# Tuning a nanobody against a bacterial VOC domain protein

The surface this nanobody covers is a patch of two helices and their neighbouring loops on a bacterial VOC domain-containing protein. It offers a mix of charged side chains, small hydrophobic spots and exposed backbone.

Target sequence: MQIRHVIIKVDDQDKALAFYTSVLGFRKSQDRPGRVRWLTVASPRGPKGVELVLESNAHAPARASQKALYDAVFPAAILSTKDIAAEYQRLKGLGVKFRGKPKKMGSSTFVFFDDTCGNYIVLLQSEP

Starting nanobody: EVQLVESGGGLVQAGGSLRLSCVASGIDLDDDTNAWYRQPPGNERDWVATIHPDIRTYADSVKGRFTVSRDNAKNTLYLQMNSLEPEDTATYYCWDHNDSIWGQGTLVTVSS

Modelled complex:
């Protein structure tokens, strides 16, 4: 058993693709049309075979769950960086909305950002 | 081993132009996100520009004057800097987003 696909709910898959690629710097990996569009992004030089699935929140239970977590400021995902200060400056310059500045917690540093797709995301720098 | 090496800095008069280069080794730049940052003397490092396969973006302070580009055949990132101002004086760094690798920097000095 291996972790290969992790699902995040998004309100608009085209908007999510643009944000996760052009803003966050991921690459589109798979895009299969159909009744349920299969849309994935990956890190260009990240762990092989690990992909984030940008899945529509079209079902009412999915929208309600996503909204409840968003309103409570529960993160939908944690994305790692080796340099949170560089990412914070870049993403802030691109207009990404953060909840405050990067905050140290033990040997890690983190900050929350709004993905514009109905989620909060944690940006995390762990100790090397 | 990944390395980024900047070049093309120097002394230039206000209103002048420079092109900075960043040669990458150990990685392929063509499908990645890369950025330019600058550190003015006595100040923090600031974001300048980002290049992604689909889009190029710029800090407001350089928009319309600076252009980021990439030559995939040479594995080289460029920053074309036009209409330079004394406030553009800084050490300029290229940055690889995926592995968070920094170059050593190249100094640009813009005189009045």
């Amino acid at each position: 058993m291996q972790i290969r696909h992790v699902i995040i709910k998004v309100d608009d898959q085209d908007k999510a693709l643009a944000f996760y690629t052009s803003v966050l710097g991921f690459r589109k990996s798979q895009d299969r049309p159909g009744r349920v569009r299969w849309l994935t992004v990956a890190s260009p030089r990240g762990p092989k075979g690990v992909e984030l699935v940008l899945e529509s929140n079209a079902h009412a239970p999915a929208r309600a769950s996503q909204k409840a977590l968003y309103d409570a400021v529960f993160p939908a995902a944690i994305l790692s960086t080796k340099d949170i200060a560089a990412e914070y400056q870049r993403l802030k310059g691109l207009g990404v909305k953060f909840r405050g500045k990067p905050k140290k917690m033990g040997s890690s540093t983190f900050v929350f950002f709004d993905d514009t797709c109905g989620n909060y995301i944690v940006l995390l720098q762990s100790e090397p | 081993e990944v390395q980024l090496v900047e070049s093309g800095g120097g002394l230039v008069q206000a209103g002048g132009s420079l092109r900075l280069s960043c040669v990458a080794s150990g990685i392929d730049l063509d499908d990645d996100t890369n950025a330019w940052y600058r550190q003015p003397p006595g100040n923090e490092r600031d974001w300048v520009a980002t290049i992604h396969p689909d889009i190029r973006t710029y800090a407001d302070s350089v928009k319309g004057r600076f252009t980021v580009s990439r030559d995939n055949a040479k594995n080289t990132l460029y920053l074309q800097m036009n209409s330079l101002e004394p406030e553009d004086t800084a050490t300029y760094y290229c940055w690889d987003h995926n592995d968070s690798i920094w170059g050593q920097g190249t100094l640009v000095t813009v005189s009045s």

Numbering runs sequentially along each chain, with no antibody scheme. On the target, one helix supplies T21, S22 and L24, and the other A86, E87, Q89, R90, G93 and L94. Loops add G25, F26, P44, R45, K82 and D83. The nanobody meets them with its three CDR loops and part of its framework.

Each mutant is made from the working design, the best so far, and judged against it. All structures and verdicts here are computed predictions, not bench measurements. Substitutions are always in the binder.

1. Would D32→P, P53→L and W95→Y tighten or loosen the grip? Prediction: Loosen it greatly. Originally, D32 forms a salt bridge with target R45, P53 grazes target R27, and W95 rests on target A86 and E87. The mutant cannot be placed reliably, and no single substitution can be blamed.

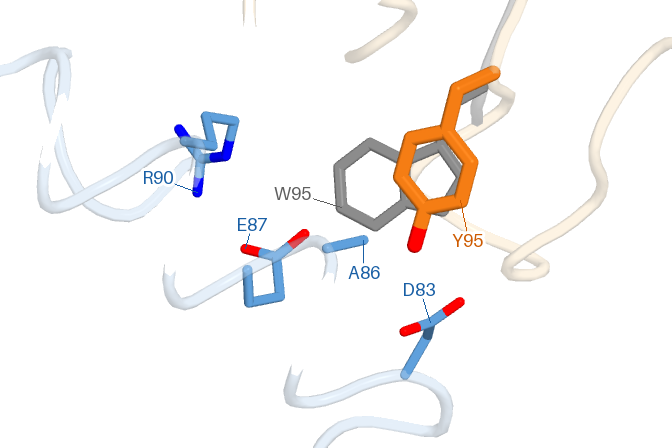
W95→Y near target A86 and E87, with the old side chain gray, the new one orange and target residues blue. These views use one predicted model apiece and draw its polar contacts as dashes; the text follows the consensus of the predictions, so the two can differ.

2. Is binding tighter, looser or the same with D99→E? Prediction: Looser. D99, in CDR3, pairs with target R45, and the mutant has no dependable pose. Glutamate keeps the charge but adds a carbon, so reach seems to matter here.

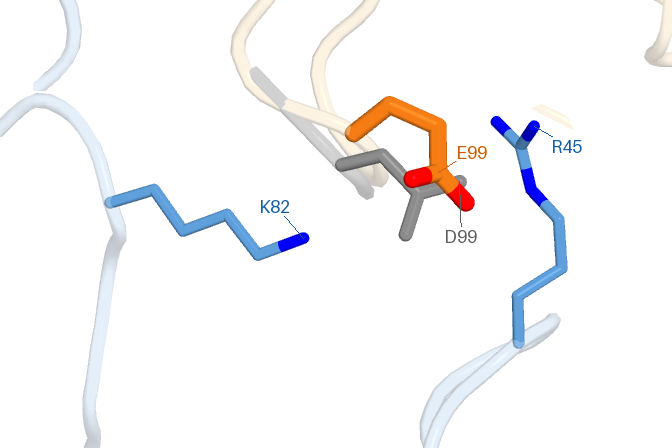
D99→E beside target R45 and K82.

3. What is the expected outcome of T50→D, D54→S and W95→R? Prediction: Probably much diminished binding. In CDR2, T50 leans on target R90 and D54 skims target T21 and S22. Arginine at 95 replaces the ring covering target A86 and E87 with a flexible charge. That may hurt, but the mutant's placement is uncertain and the effects are entangled.

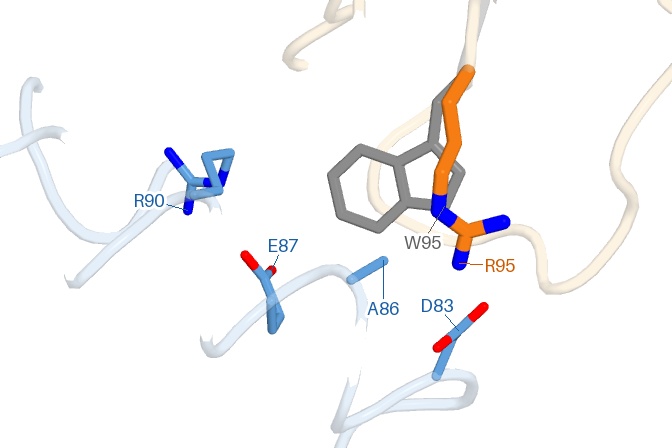
W95→R with target D83, A86, E87 and R90.

4. Does T57→Y retain less affinity than the working design? Prediction: No, it holds more. Threonine at this CDR2 position touches target L94, while tyrosine also reaches target S22. The larger ring plausibly helps by spanning the two helices. Y57 is carried forward.

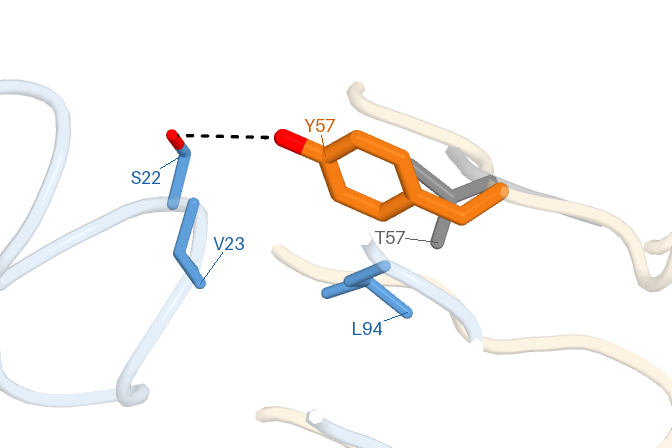
T57→Y with target S22, V23 and L94.

5. Do D28→S, D31→T and N98→R compromise binding? Prediction: Yes, severely. The two CDR1 aspartates now only brush the target, whereas N98 lies against target R45 and hydrogen-bonds to its backbone. Removing acids and adding a positive charge near that arginine could cause repulsion, though no trustworthy pose confirms it.

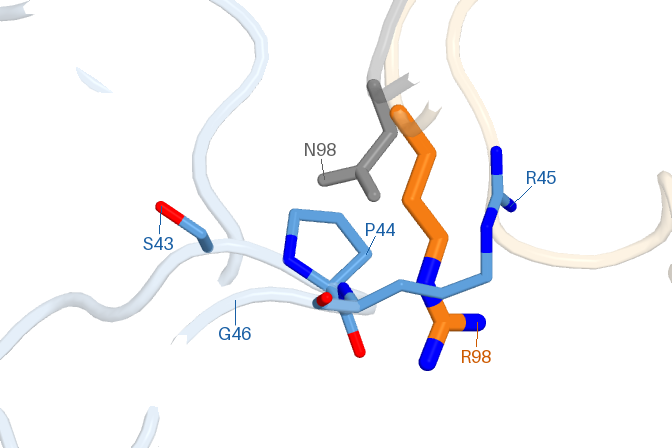
N98→R, laid onto the earlier design's pose, near target P44 and R45.

6. Is a mutant with I27→D, H52→W and H97→W at least as good as the working design? Prediction: No, it falls far short. I27 touches target R45, H52 hydrogen-bonds to the backbone of target T21, and H97 bonds to target E87, R90 and the L24 backbone. The new contacts are unresolved, but tryptophans may be too bulky for these polar sites.

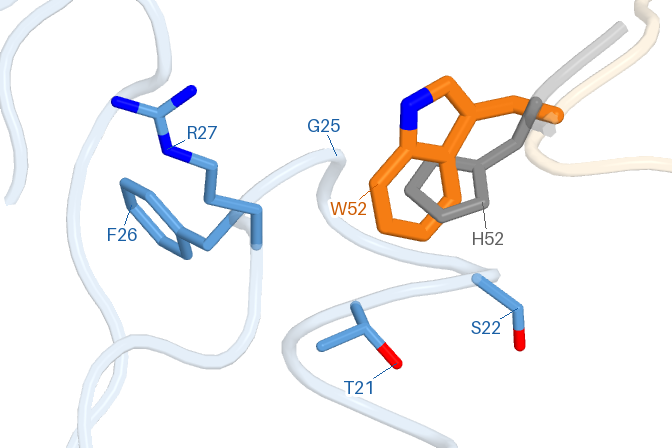
H52→W, laid onto the earlier design's pose, near target T21, S22 and G25.

7. Would T50→K tighten or loosen the grip? Prediction: Loosen it sharply. T50 sits against target R90, and with lysine there no convincing complex emerges. A long, positive side chain probably crowds or repels that arginine.

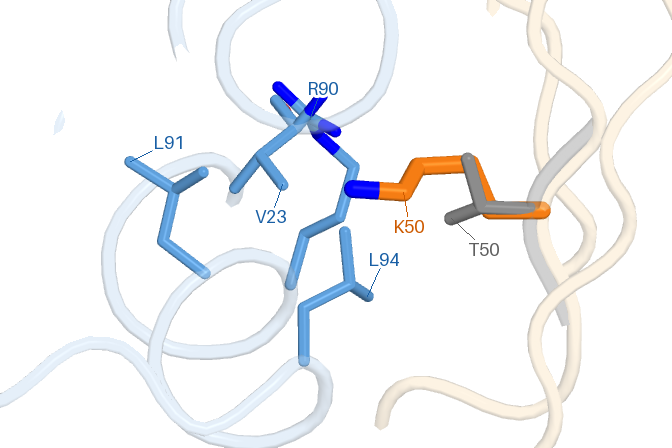
T50→K, laid onto the earlier design's pose, near target R90 and L94.

8. What is the verdict on D99→L: tighter, looser or the same? Prediction: Much looser. Leucine cannot replace the salt bridge to target R45, and the binder's position becomes uncertain. A hydrocarbon side chain seems a poor match for this charged spot.

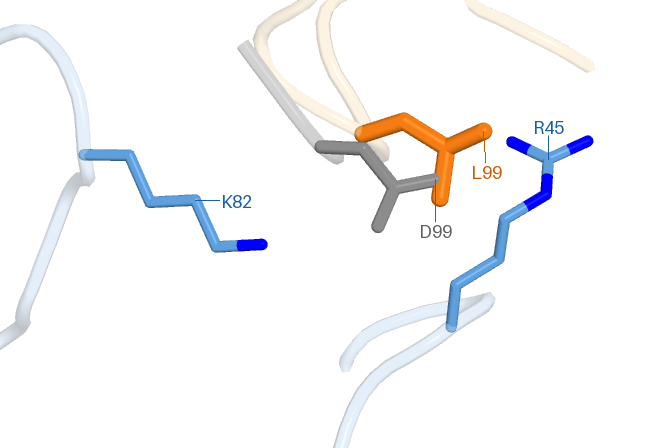
D99→L beside target R45 and K82.

9. What should we expect from T33→L? Prediction: Probably improved binding. Threonine at this CDR1 position hardly reaches target G25 and R90, while leucine settles against both. Filling that gap apparently outweighs losses elsewhere, including the hydrogen bond from binder H97 to target R90. L33 joins the working design.

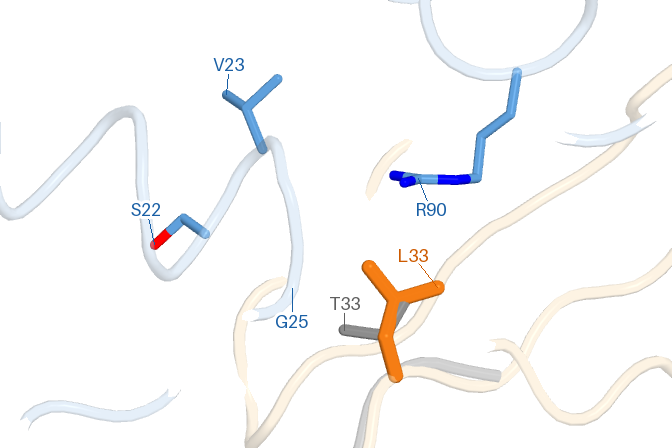
T33→L with target G25 and R90.

10. Do D31→I, Y57→F and D99→Q leave less affinity than the working design has? Prediction: Yes, they leave less. F57 preserves the packing on target S22 and L94. However, D31 had been bridging to target R45, and D99 to target R45 and K82, and their replacements merely rest against that arginine. Binder D96 loses its bridge too, so lost charge pairing is the likeliest cause.

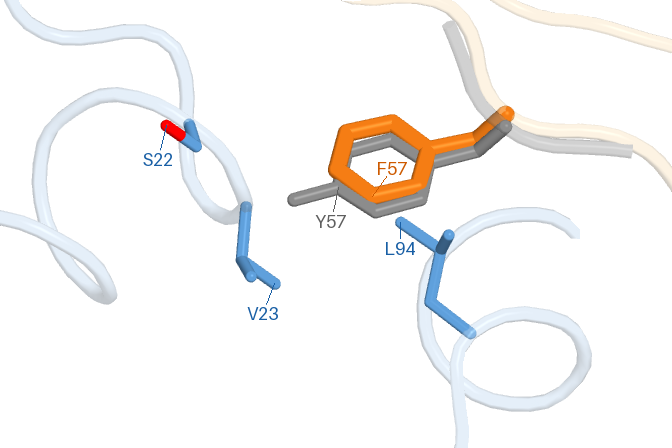
Y57→F with target S22, V23 and L94.

11. Does L33→Y compromise binding? Prediction: Yes, badly. Leucine fits against target G25 and R90, but the tyrosine mutant finds no settled position. The space that threonine underfills is probably too small for an aromatic ring.

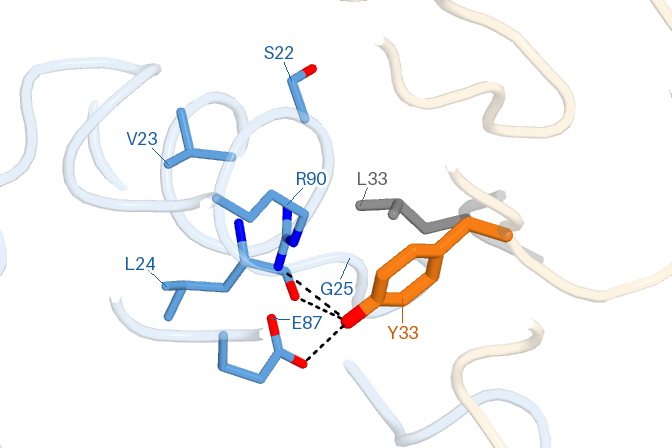
L33→Y near target G25, E87 and R90.

12. Do L33→I, H52→R and D96→W clear the bar set by the working design? Prediction: No, they miss it widely. I33 keeps target R90 but loses target G25. R52 keeps the hydrogen bond to the target backbone at T21 but not at F26. W96 trades a salt bridge with target R45 for packing, and binder D32 loses its bridge as well. Any of these could contribute.

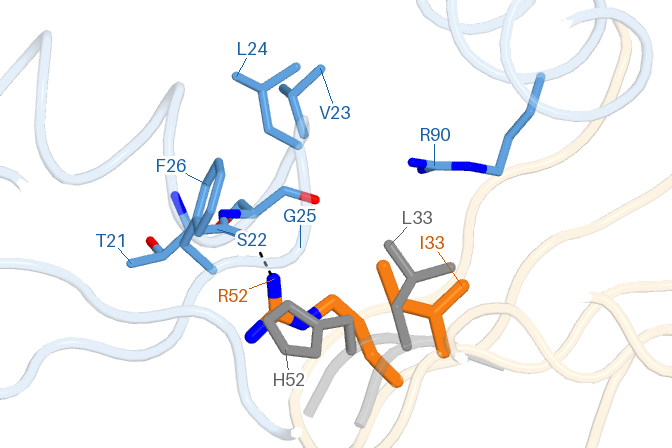
H52→R and L33→I with target T21, G25, F26 and R90.

13. Would D99→S strengthen or loosen the hold? Prediction: Loosen it. Aspartate pairs with target R45 and K82, which neutral serine scarcely reaches. Alongside the glutamate and leucine results, this suggests that a short acid suits position 99 in the current design.

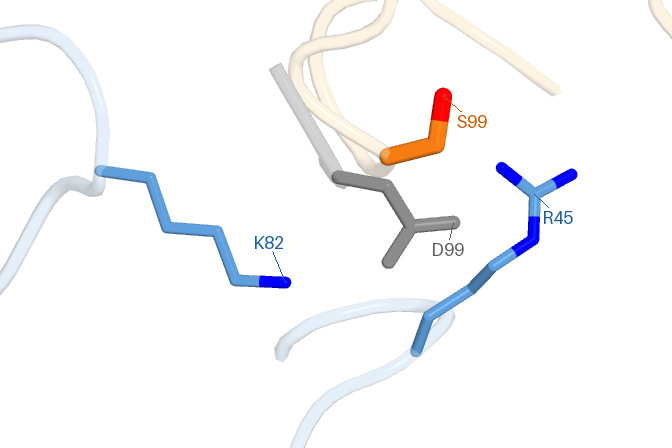
D99→S beside target R45 and K82.

14. Is binding tighter, looser or the same with I55→K, R56→T and H97→R? Prediction: Tighter. Position 55 still only grazes target S22, and 56 has no lasting contact before or after. R97 keeps histidine's hydrogen bond to the target backbone at L24, adds another at G25, and forms a salt bridge with target E87. That makes it the likeliest contributor, though it is not tested alone. The gain comes despite the like charge of nearby target R90 and lost bridges from binder D32 and D96 to target R45. All three substitutions are kept.

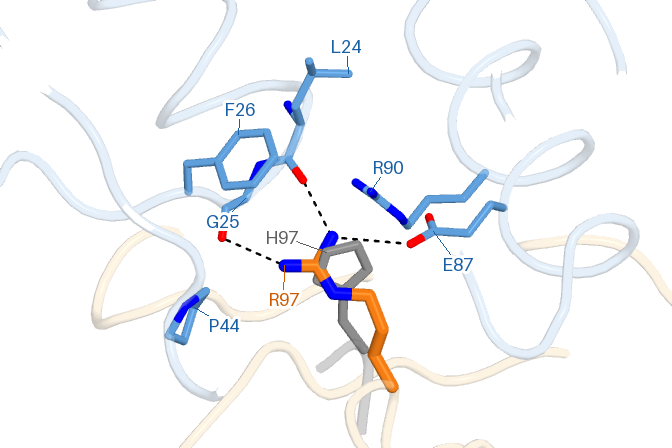
H97→R with target L24, G25, E87 and R90.

15. What is the likely result of L33→F, R97→S and N98→T? Prediction: Probably far weaker binding. Beforehand, L33 touches target R90, R97 links target E87 with the backbone at G25, and N98 contacts target R45 and K82. No credible pose follows. A ring at 33 and a short side chain at 97 are both suspects.

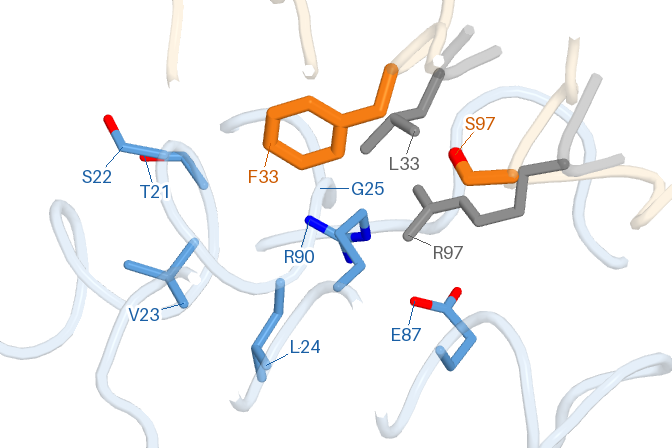
L33→F and R97→S near target L24, G25, E87 and R90.

16. Does the mutant with D30→E, N34→V and N98→D retain less affinity? Prediction: No, it holds more. CDR1 positions 30 and 34 make no consistent target contact in either form. D98 gives up a backbone hydrogen bond to target K82 and lies against target P44 as well as R45. Binder D32 and D99 regain bridges to that arginine, while D31 loses its own. Extra negative charge may help, as may an indirect effect of V34 on loop shape. All three substitutions go forward.

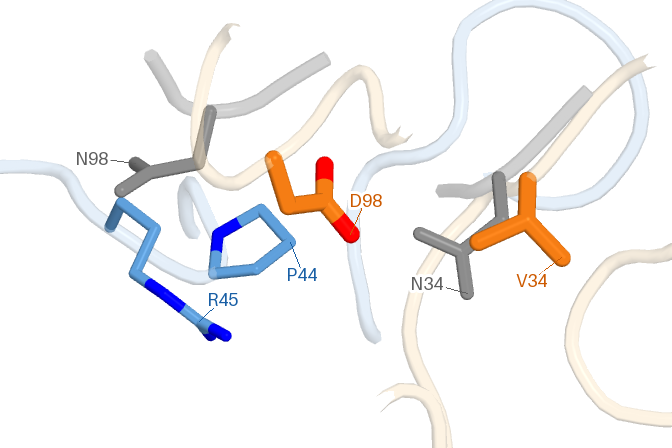
N98→D and N34→V with target P44 and R45.

17. Does R97→V compromise binding? Prediction: Yes, heavily. Valine can supply neither arginine's salt bridge to target E87 nor its hydrogen bonds to the target backbone at L24 and G25, and the complex becomes ill-defined. This lone substitution suggests that position 97 needs reach and hydrogen-bond donors.

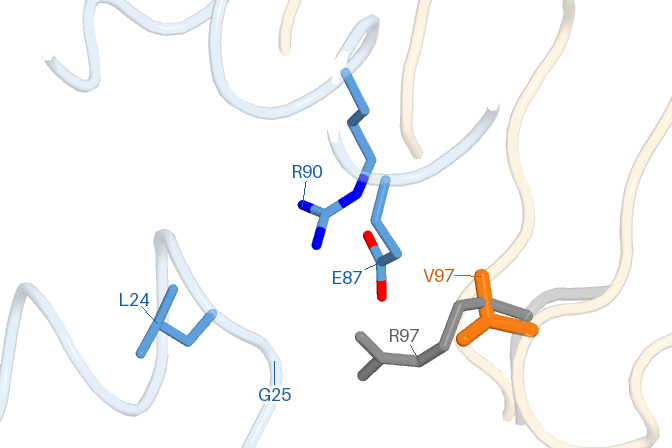
R97→V, laid onto the earlier design's pose, near target L24, G25 and E87.

18. Is the mutant with K55→T, Y57→F and D99→S at least as good as the working design? Prediction: Yes, it roughly matches it. T55 drops a faint contact with target S22, F57 covers that serine as well as target L94, and S99 forfeits the bridge to target R45. New contacts from binder I27 and D28 to that arginine, or the acid now at 98, may cushion a loss that hurt earlier. The working design stays unchanged.

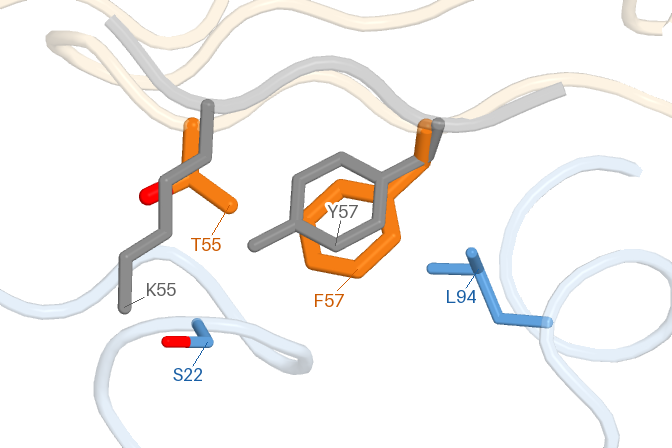
Y57→F and K55→T with target S22 and L94.

19. Would D32→Y, D98→T and D99→E tighten or loosen the grip? Prediction: Loosen it greatly. Y32 swaps a salt bridge with target R45 for packing and a hydrogen bond, T98 loses target P44, and E99 bridges to target K82 as well as R45. These contacts don't readily explain so large a drop, though removing two acids near the arginine may matter.

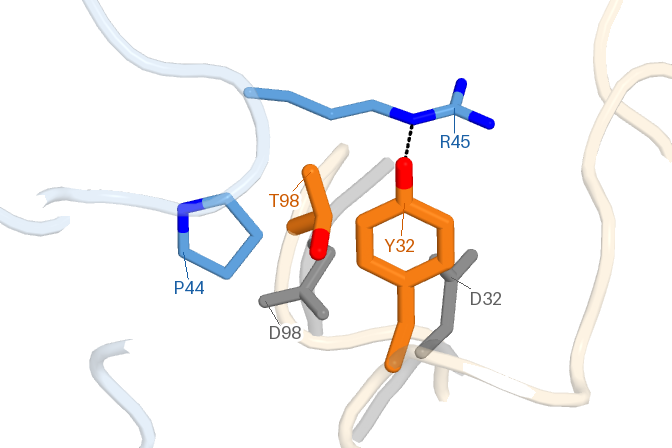
D98→T and D32→Y with target P44 and R45.

The best design overall is mutant 16, predicted to bind far better than the start. It carries D30→E, T33→L, N34→V, I55→K, R56→T, T57→Y, H97→R and N98→D.

Final sequence: EVQLVESGGGLVQAGGSLRLSCVASGIDLEDDLVAWYRQPPGNERDWVATIHPDKTYYADSVKGRFTVSRDNAKNTLYLQMNSLEPEDTATYYCWDRDDSIWGQGTLVTVSS

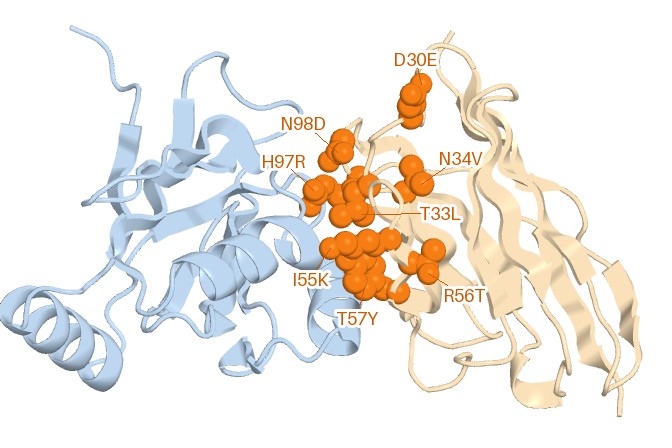
The final complex, with the target pale blue, the binder pale orange and side chains that differ from the start as orange spheres.

So what does this target want? Over its helices, the predictions favor well-sized packing groups: leucine at binder position 33 against target R90, and an aromatic ring at 57 against target L94. Binder Y37, W47, W95 and W102 cover the target from D83 to L94, although only W95 is ever varied, and never alone. At binder position 97, they favor a long hydrogen-bond donor such as arginine, which reaches target E87 and the backbone at L24 and G25.

Around target R45, the predictions favor short acids, here at binder positions 32, 98 and 99, although the acid at 99 can be spared in one combination. They disfavor stripping several of these acids at once, placing lysine at 50 beside target R90, putting an aromatic ring at 33, or shrinking the side chain at 97.